Scientist: The target is a DUF302 domain-containing protein from a Planctomycetota bacterium.

Target sequence: MSNDFIRVESSLSVEQAVAKVQEASKAGGFGVLNTLNLQQIMAGKGVEYAEAATVVEICRPGDAKLFLEADPRVAPCLPCRIAVTSKDGKTFVHTVRPSSMMRMFENDALIAPAKLIDEAVNKIVEAAAA

Starting minibinder sequence: SRRALDADFDALADDMMPALGHYFEPELRDDTRKFFRAIAGGGRLTRETLMTLFGMIGVDDDPEVQRLVAAFVRRHRAIRAAHA

Predicted complex (target, then binder):
Amino acid sequence: MSNDFIRVESSLSVEQAVAKVQEASKAGGFGVLNTLNLQQIMAGKGVEYAEAATVVEICRPGDAKLFLEADPRVAPCLPCRIAVTSKDGKTFVHTVRPSSMMRMFENDALIAPAKLIDEAVNKIVEAAAA
Amino acid sequence: SRRALDADFDALADDMMPALGHYFEPELRDDTRKFFRAIAGGGRLTRETLMTLFGMIGVDDDPEVQRLVAAFVRRHRAIRAAHA
């Protein structure tokens, strides 16, 4: 699982890690568009899930414009999503690597900017590892 | 011809890559060259698109970057006009 994902174990609680993802995203110039607490969403619909699963959606609008202009087929892959999950008392922060996602479109215009997003997202994930 | 136009766009990207590419980390430069080739050949090139890429690495307000991007756009326009 080495190259398609950015994933770390965090020393923070789930709630602390989510807050840190939001803070580090803003520090990196991303807007935080949404925070989806999937455990709460499922519970509200009568579906029990024993662990935390929260997705933070982030976007720098200029970057989104660049990707959409290069290839509008990428729209389903926007915005960037960073997940915070729990398992056996441990917290994990992870995402699909943007450059790996963009390879599916086979468009050379996407890879350099996607790798720059890889770097930005890696900083956010590492900050939330605390 | 479409092939001649694409070749001129590729040559433009390759010619300007030494000046433009050194702003990027060495391991990213091959992908950056592909980016410049692809956007040159993908129809209408905009200054904003190029400046967004340089903005992602924090150098979009560098006067030399601004000058190089303007030169790239100007040469791209001239190539398109020559093939119109």

Colleague: All structures and outcomes here are computed predictions, with no experimental measurement behind them.

Scientist: What does p.Ala38Tyr + p.Leu53Ile do to the binder?

Colleague: It is predicted to impair binding, so the starting design remains the template, the best so far. On binder helix 2, Tyr38 keeps alanine's contact with target Ala109 and adds packing and a backbone hydrogen bond at Ala70. On helix 3, Ile53 reaches target Leu116 as well as Pro113, while binder Leu28 loses Leu116. Added contacts need not mean a better fit.

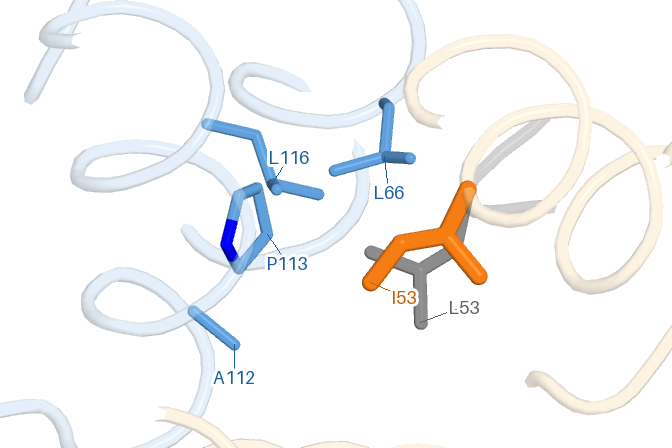
Binder p.Leu53Ile, with the old side chain gray, the new one orange, and target Leu66, Ala112, Pro113 and Leu116 blue. These views use one predicted model apiece and draw its polar contacts as dashes; a bond that most other predictions lack is treated as absent in the text.

Scientist: How about p.Leu28Val + p.Glu48Leu?

Colleague: This mutant is inferior by the score. Leu28, on binder helix 2, rests against target Lys115 and Leu116, whereas the shorter valine meets only Ala112. On helix 3, Leu48 cannot make glutamate's salt bridge to target Lys65. Either loss could matter.

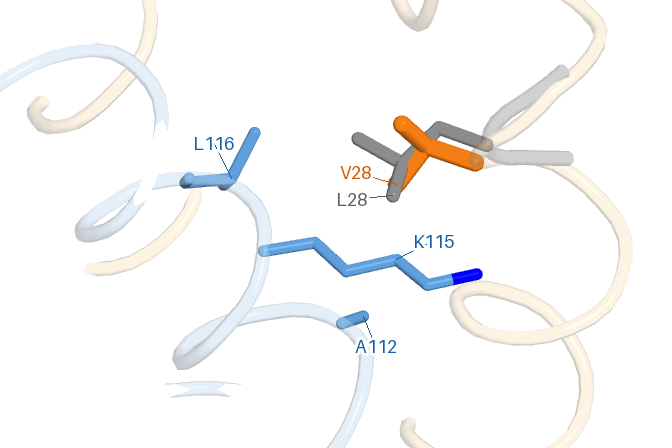
Binder p.Leu28Val beside target Ala112, Lys115 and Leu116.

Scientist: And p.Ala38Ser + p.Met56Phe?

Colleague: That pair is predicted to be strongly deleterious. In the template, Ala38 touches target Ala109, and Met56 on helix 3 nestles among target Asp63, Pro113, Leu116 and Ile117. A rigid ring may not fit where flexible methionine does, but the mutant cannot be placed reliably on the target.

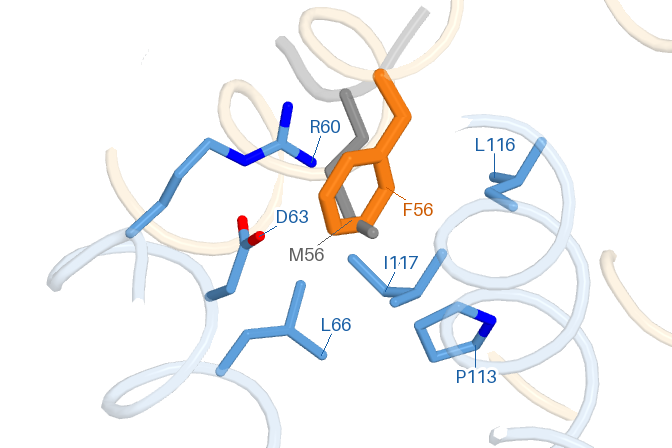
Binder p.Met56Phe among target Asp63, Pro113, Leu116 and Ile117.

Scientist: What comes of p.Lys34Ile + p.Phe35Asn?

Colleague: It is predicted to impair binding severely. On the template's helix 2, Lys34 meets target Asp108, and Phe35 lies against target Leu66, Ala109 and Pro113. Small, polar asparagine probably covers that nonpolar patch poorly, though the new contacts are too uncertain to describe.

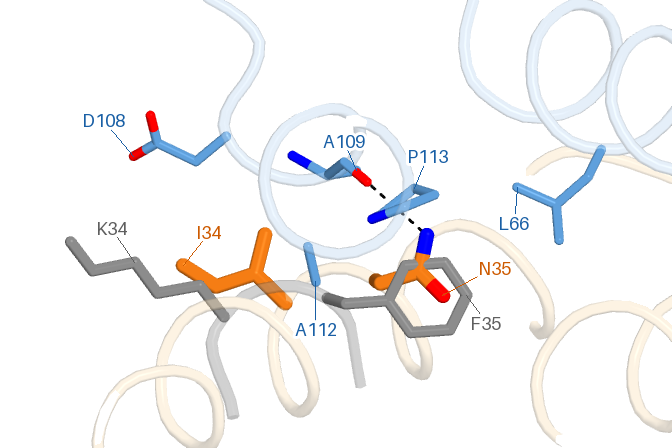
Binder p.Lys34Ile + p.Phe35Asn with target Leu66, Asp108, Ala109 and Pro113.

Scientist: How does p.Leu28Phe + p.Ala38Met compare?

Colleague: By the score it is far inferior, and no dependable bound arrangement emerges. Both side chains grow, so crowding is conceivable where Leu28 meets target Lys115 and Leu116, or where Ala38 meets target Ala109.

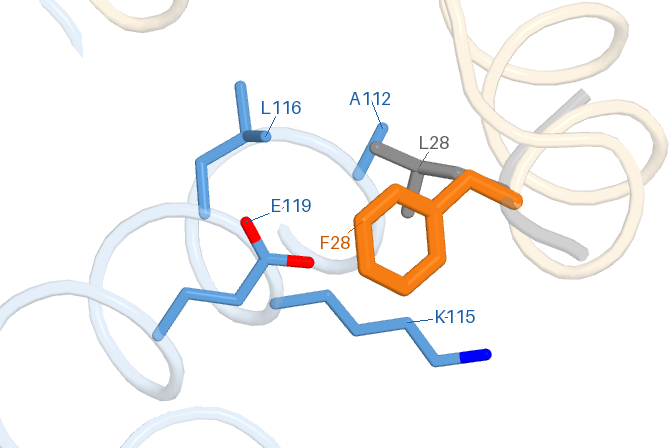
Binder p.Leu28Phe near target Ala112, Lys115, Leu116 and Glu119.

Scientist: What about p.Ile39Tyr + p.Thr49Tyr?

Colleague: Together they are predicted to be deleterious. Ile39 on binder helix 2 has no stable contact, while Tyr39 touches target Ala70 and Ala109 and hydrogen-bonds to the Leu66 backbone. On helix 3, Tyr49 retains threonine's hydrogen bond to target Glu69 and adds packing there. Binder Phe35 loses Ala109, however, suggesting that the added bulk disturbs the existing fit.

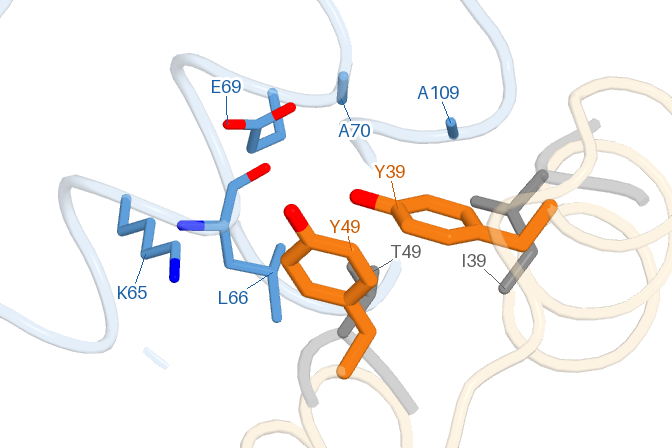
Binder p.Ile39Tyr + p.Thr49Tyr with target Leu66, Glu69, Ala70 and Ala109.

Scientist: And p.Lys34Arg + p.Ala71Leu?

Colleague: This is predicted to improve binding, and it becomes the template. Arg34 lies against target Asp108 as lysine does, keeping a positive charge beside an acid. Position 71, on binder helix 4, has no lasting target contact either way, and binder Leu28 loses target Leu116. These contacts do not explain the gain.

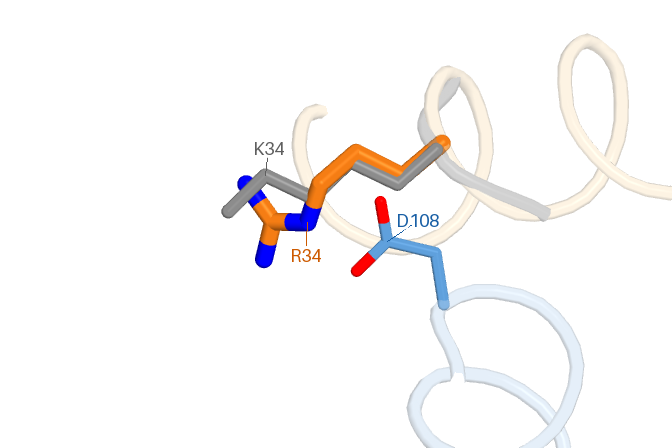
Binder p.Lys34Arg beside target Asp108.

Scientist: What happens with p.Glu25Asp + p.Pro26Asp?

Colleague: The pair is predicted to be neutral, so the template stays. Neither the binder's loop residue Glu25 nor Pro26 on helix 2 steadily engages the target. Asp26 does not either, and Asp25 approaches the like charge of target Glu119 without evident net cost.

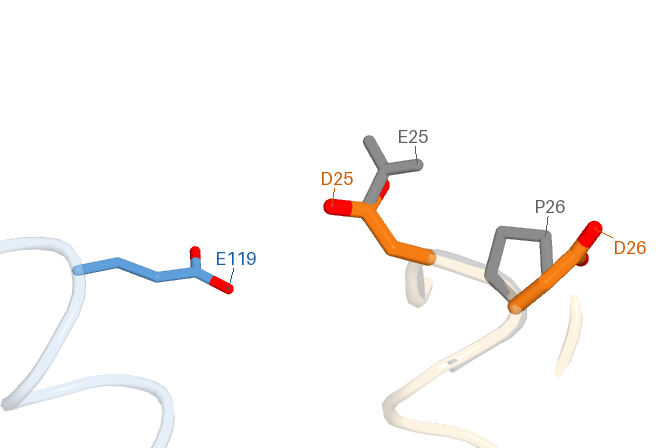
Binder p.Glu25Asp + p.Pro26Asp with target Glu119.

Scientist: How does p.Arg34His + p.Met56Asn fare?

Colleague: It is predicted to be highly deleterious, with no trustworthy placement on the target. It replaces both the arginine beside target Asp108 and the methionine against target Pro113, Leu116 and Ile117. Asparagine is plausibly too short and polar for that hydrophobic site, though histidine may share the blame.

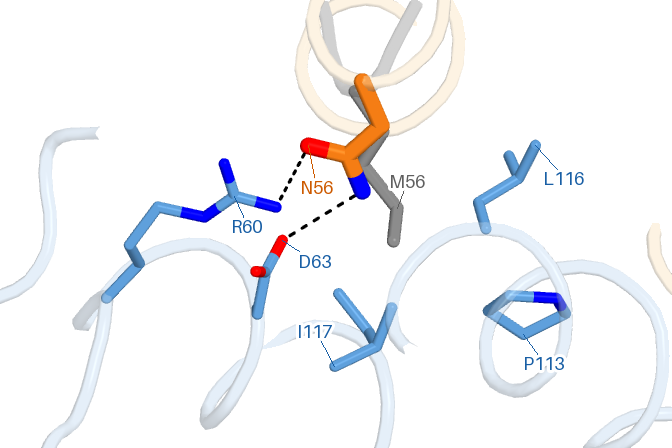
Binder p.Met56Asn among target Asp63, Pro113, Leu116 and Ile117.

Scientist: What of p.Phe35Leu + p.Ala38Ile?

Colleague: That mutant is far inferior by the score, and how it would sit is unclear. Leucine may not fill the ring's place against target Leu66, Ala109 and Pro113, and branched isoleucine may crowd target Asp108 and Ala109, both of which the template's Ala38 touches.

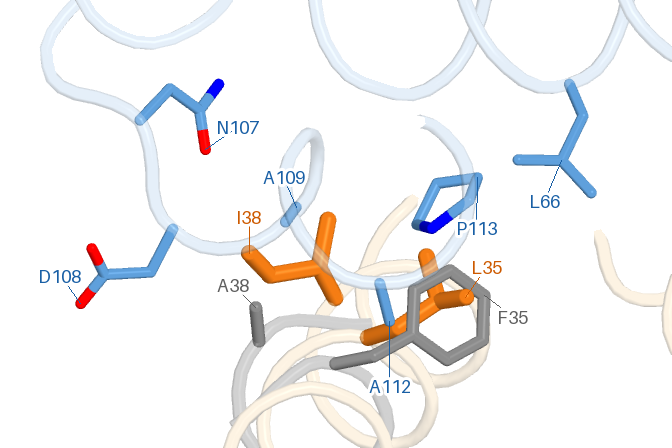
Binder p.Phe35Leu + p.Ala38Ile with target Leu66, Asp108, Ala109 and Pro113.

Scientist: And p.Leu28Tyr + p.Thr46Ser?

Colleague: These are predicted to impair binding. Tyr28 keeps leucine's contact with target Lys115, adds Leu116 and Glu119, and hydrogen-bonds to the latter. Binder loop position 46 has no regular target partner before or after. The contacts leave this decline unexplained.

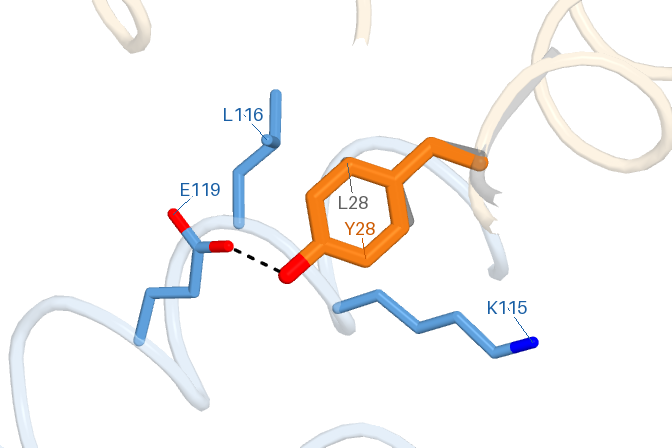
Binder p.Leu28Tyr near target Lys115, Leu116 and Glu119.

Scientist: Where does p.Phe24Leu + p.Ile39Phe stand?

Colleague: It is greatly inferior to the template by the score. Binder loop position 24 only grazes target Leu116 with either residue. Ile39 brushes target Ala109, whereas Phe39 presses against Ala70 and Ala109, and binder Ala38 loses target Asp108. The new ring may displace helix 2, or Phe24 may support the binder's own fold.

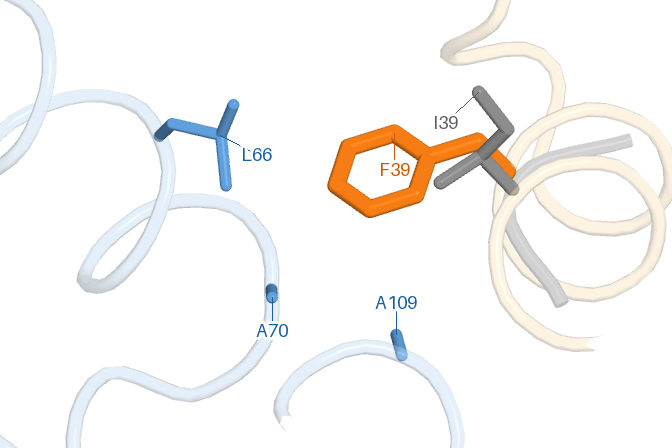
Binder p.Ile39Phe beside target Leu66, Ala70 and Ala109.

Scientist: What does p.Phe24Glu + p.Thr49Arg do?

Colleague: It is predicted to impair binding sharply. Glu24 gives up the faint contact with target Leu116, and Arg49 merely skims target Leu66 and Glu69, as threonine does, plus Ala70. Binder Leu28 gains target Ala112, but Phe35 loses target Leu66. That loss may contribute, though it hardly explains so large a drop.

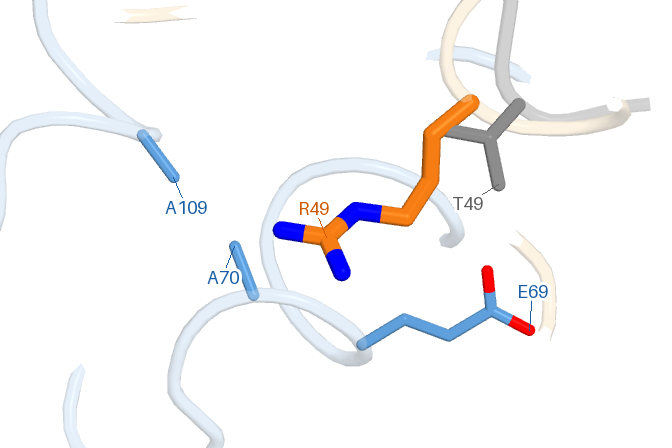
Binder p.Thr49Arg near target Glu69, Ala70 and Ala109.

Scientist: How about p.Phe35Trp + p.Glu48Lys?

Colleague: The combination is predicted to be deleterious. Trp35 hydrogen-bonds to the backbone of target Ala109 and keeps Pro113, but trades Leu66 for Ala112. Reversing the charge at binder position 48 removes the salt bridge to target Lys65. The new hydrogen bond apparently does not compensate.

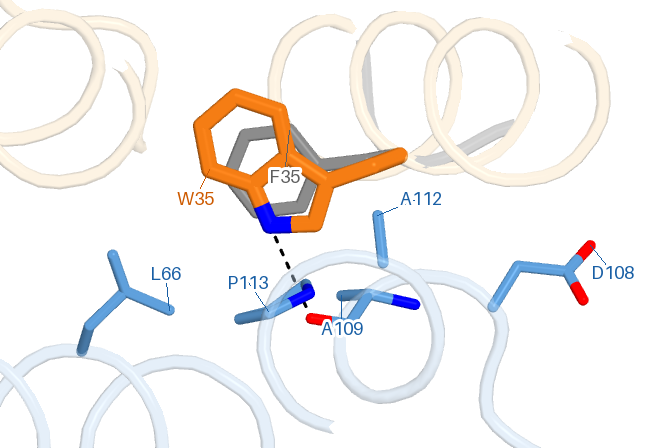
Binder p.Phe35Trp with target Leu66, Ala109, Ala112 and Pro113.

Scientist: What comes of p.Thr32Ile + p.Ile39Thr?

Colleague: This mutant is superior by the score and takes over as the template. On binder helix 2, Ile32 settles against target Ala112, which threonine only grazes, and Leu28 regains target Leu116. Position 39 still just brushes target Ala109. A nonpolar side chain against alanine's methyl group is a plausible reason, but neither substitution is isolated.

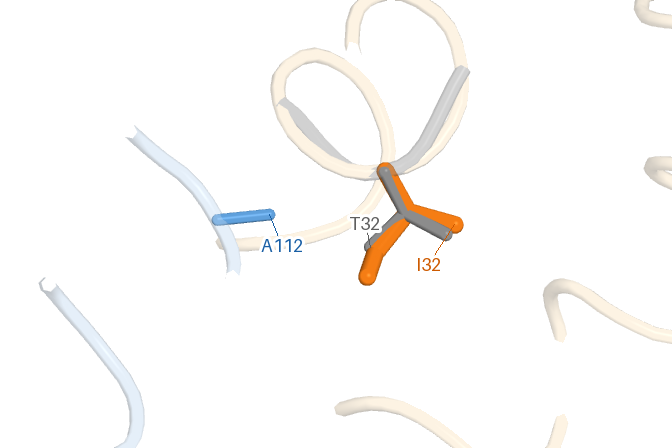
Binder p.Thr32Ile beside target Ala112.

Scientist: And p.Ala38Ser + p.Glu48Lys?

Colleague: They are predicted to impair binding. Ser38 keeps alanine's contacts with target Asp108 and Ala109, but Lys48 puts a positive charge beside target Lys65 in place of a salt bridge. Binder Leu28 also loses target Leu116. Losing the charge pair is a likely factor, consistent with the other mutants at position 48.

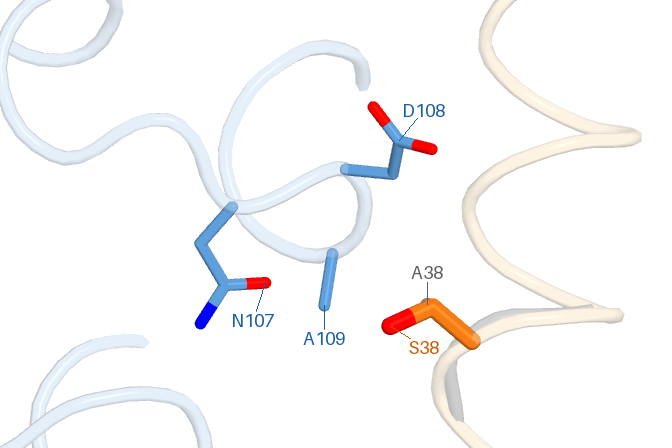
Binder p.Ala38Ser near target Asn107, Asp108 and Ala109.

Scientist: How does p.Asp31Ile + p.Phe35Trp compare?

Colleague: It is predicted to be strongly deleterious. Ile31 on binder helix 2 retains aspartate's packing against target Ile111, Ala112 and Lys115, but not its salt bridge to Lys115. Trp35 again bonds to the target's Ala109 backbone and leaves Leu66. Binder Leu53 and Met56 gain target Leu116 and Leu66 respectively, while Leu28 and Arg34 lose target Leu116 and Asp108. The missing bridge and the rearranged packing may both count.

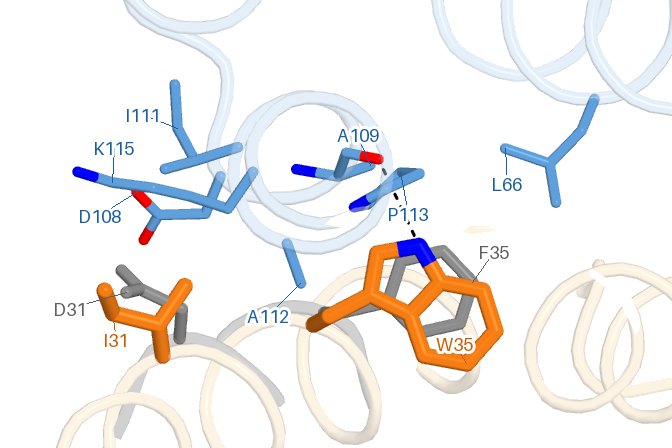
Binder p.Asp31Ile + p.Phe35Trp with target Leu66, Ala109, Ile111, Ala112 and Lys115.

Scientist: What about p.Arg44Asn + p.Leu71Ala?

Colleague: This pair is predicted to be beneficial and is carried into the template. In a binder loop, Arg44 lies against target Glu69 and Ala70; the shorter Asn44 instead hydrogen-bonds to the Glu69 backbone. Binder Thr49 also gains packing against target Leu66. Position 71 returns to alanine, still without a target partner, so the loop seems the likelier cause, though the effects are not separated.

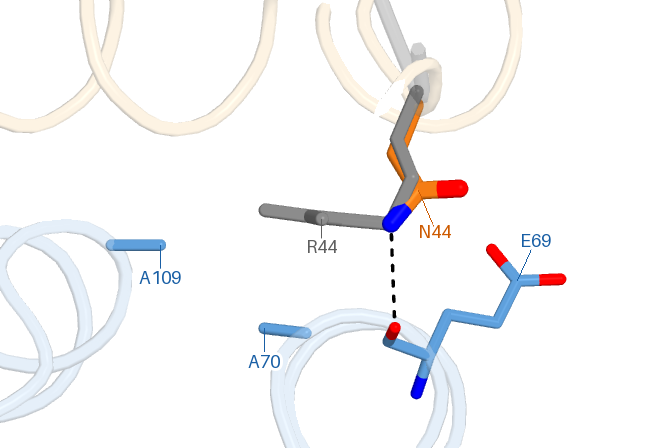
Binder p.Arg44Asn near target Glu69, Ala70 and Ala109.

Scientist: And p.Leu28Asp + p.Leu53Met?

Colleague: By the score that mutant is inferior. Asp28 exchanges leucine's packing against target Ala112, Lys115 and Leu116 for a salt bridge to Lys115, close to the like charge of Glu119. Met53 spreads from target Pro113 to Leu66, Ala112 and Leu116, while binder Phe35 loses Leu66. Lost nonpolar cover, repulsion or competition for space could each be responsible.

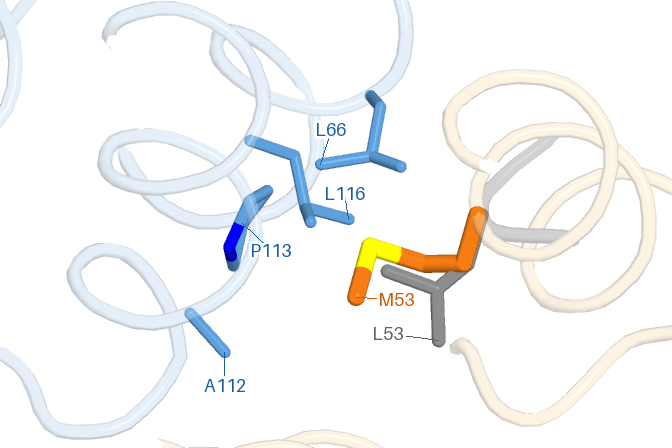
Binder p.Leu53Met among target Leu66, Ala112, Pro113 and Leu116.

Scientist: Which design is best overall?

Colleague: It is the template carrying p.Thr32Ile + p.Lys34Arg + p.Ile39Thr + p.Arg44Asn. It is far superior to the start by the score, and its interface is predicted with confidence.

Its sequence: SRRALDADFDALADDMMPALGHYFEPELRDDIRRFFRATAGGGNLTRETLMTLFGMIGVDDDPEVQRLVAAFVRRHRAIRAAHA

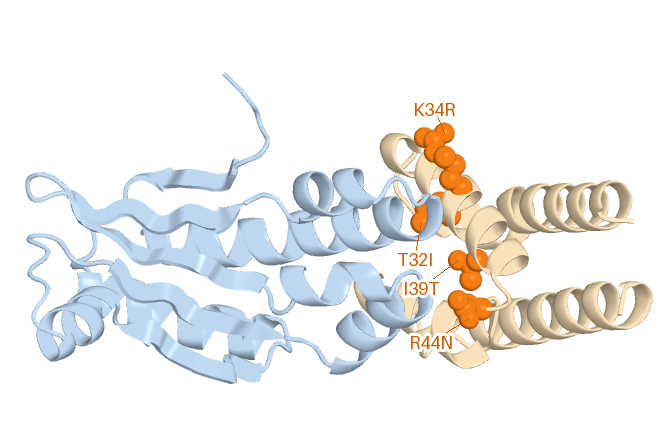
The whole final complex, with the target pale blue, the binder pale orange, and side chains that differ from the start as orange spheres.

Scientist: So what does this target want from a binder?

Colleague: The predictions favor closely fitted nonpolar cover over target Leu66, Ala109, Ala112, Pro113 and Leu116. Binder helix 2 supplies aliphatic Leu28 and Ile32, aromatic Phe35 and small Ala38; helix 3 adds Thr49, Thr52, Leu53, flexible Met56 and Ile57. Around that patch, they favor acids at binder positions 31 and 48 for target Lys115 and Lys65, arginine at 34 beside target Asp108, and asparagine at 44 for the target's Glu69 backbone.

Because substitutions come in pairs, advice on any one position is an inference. Still, the predictions argue against removing either salt bridge, replacing binder Leu28, Phe35 or Met56, enlarging Ala38 or Thr49, or putting a ring at position 39, even when the new side chain makes extra contacts.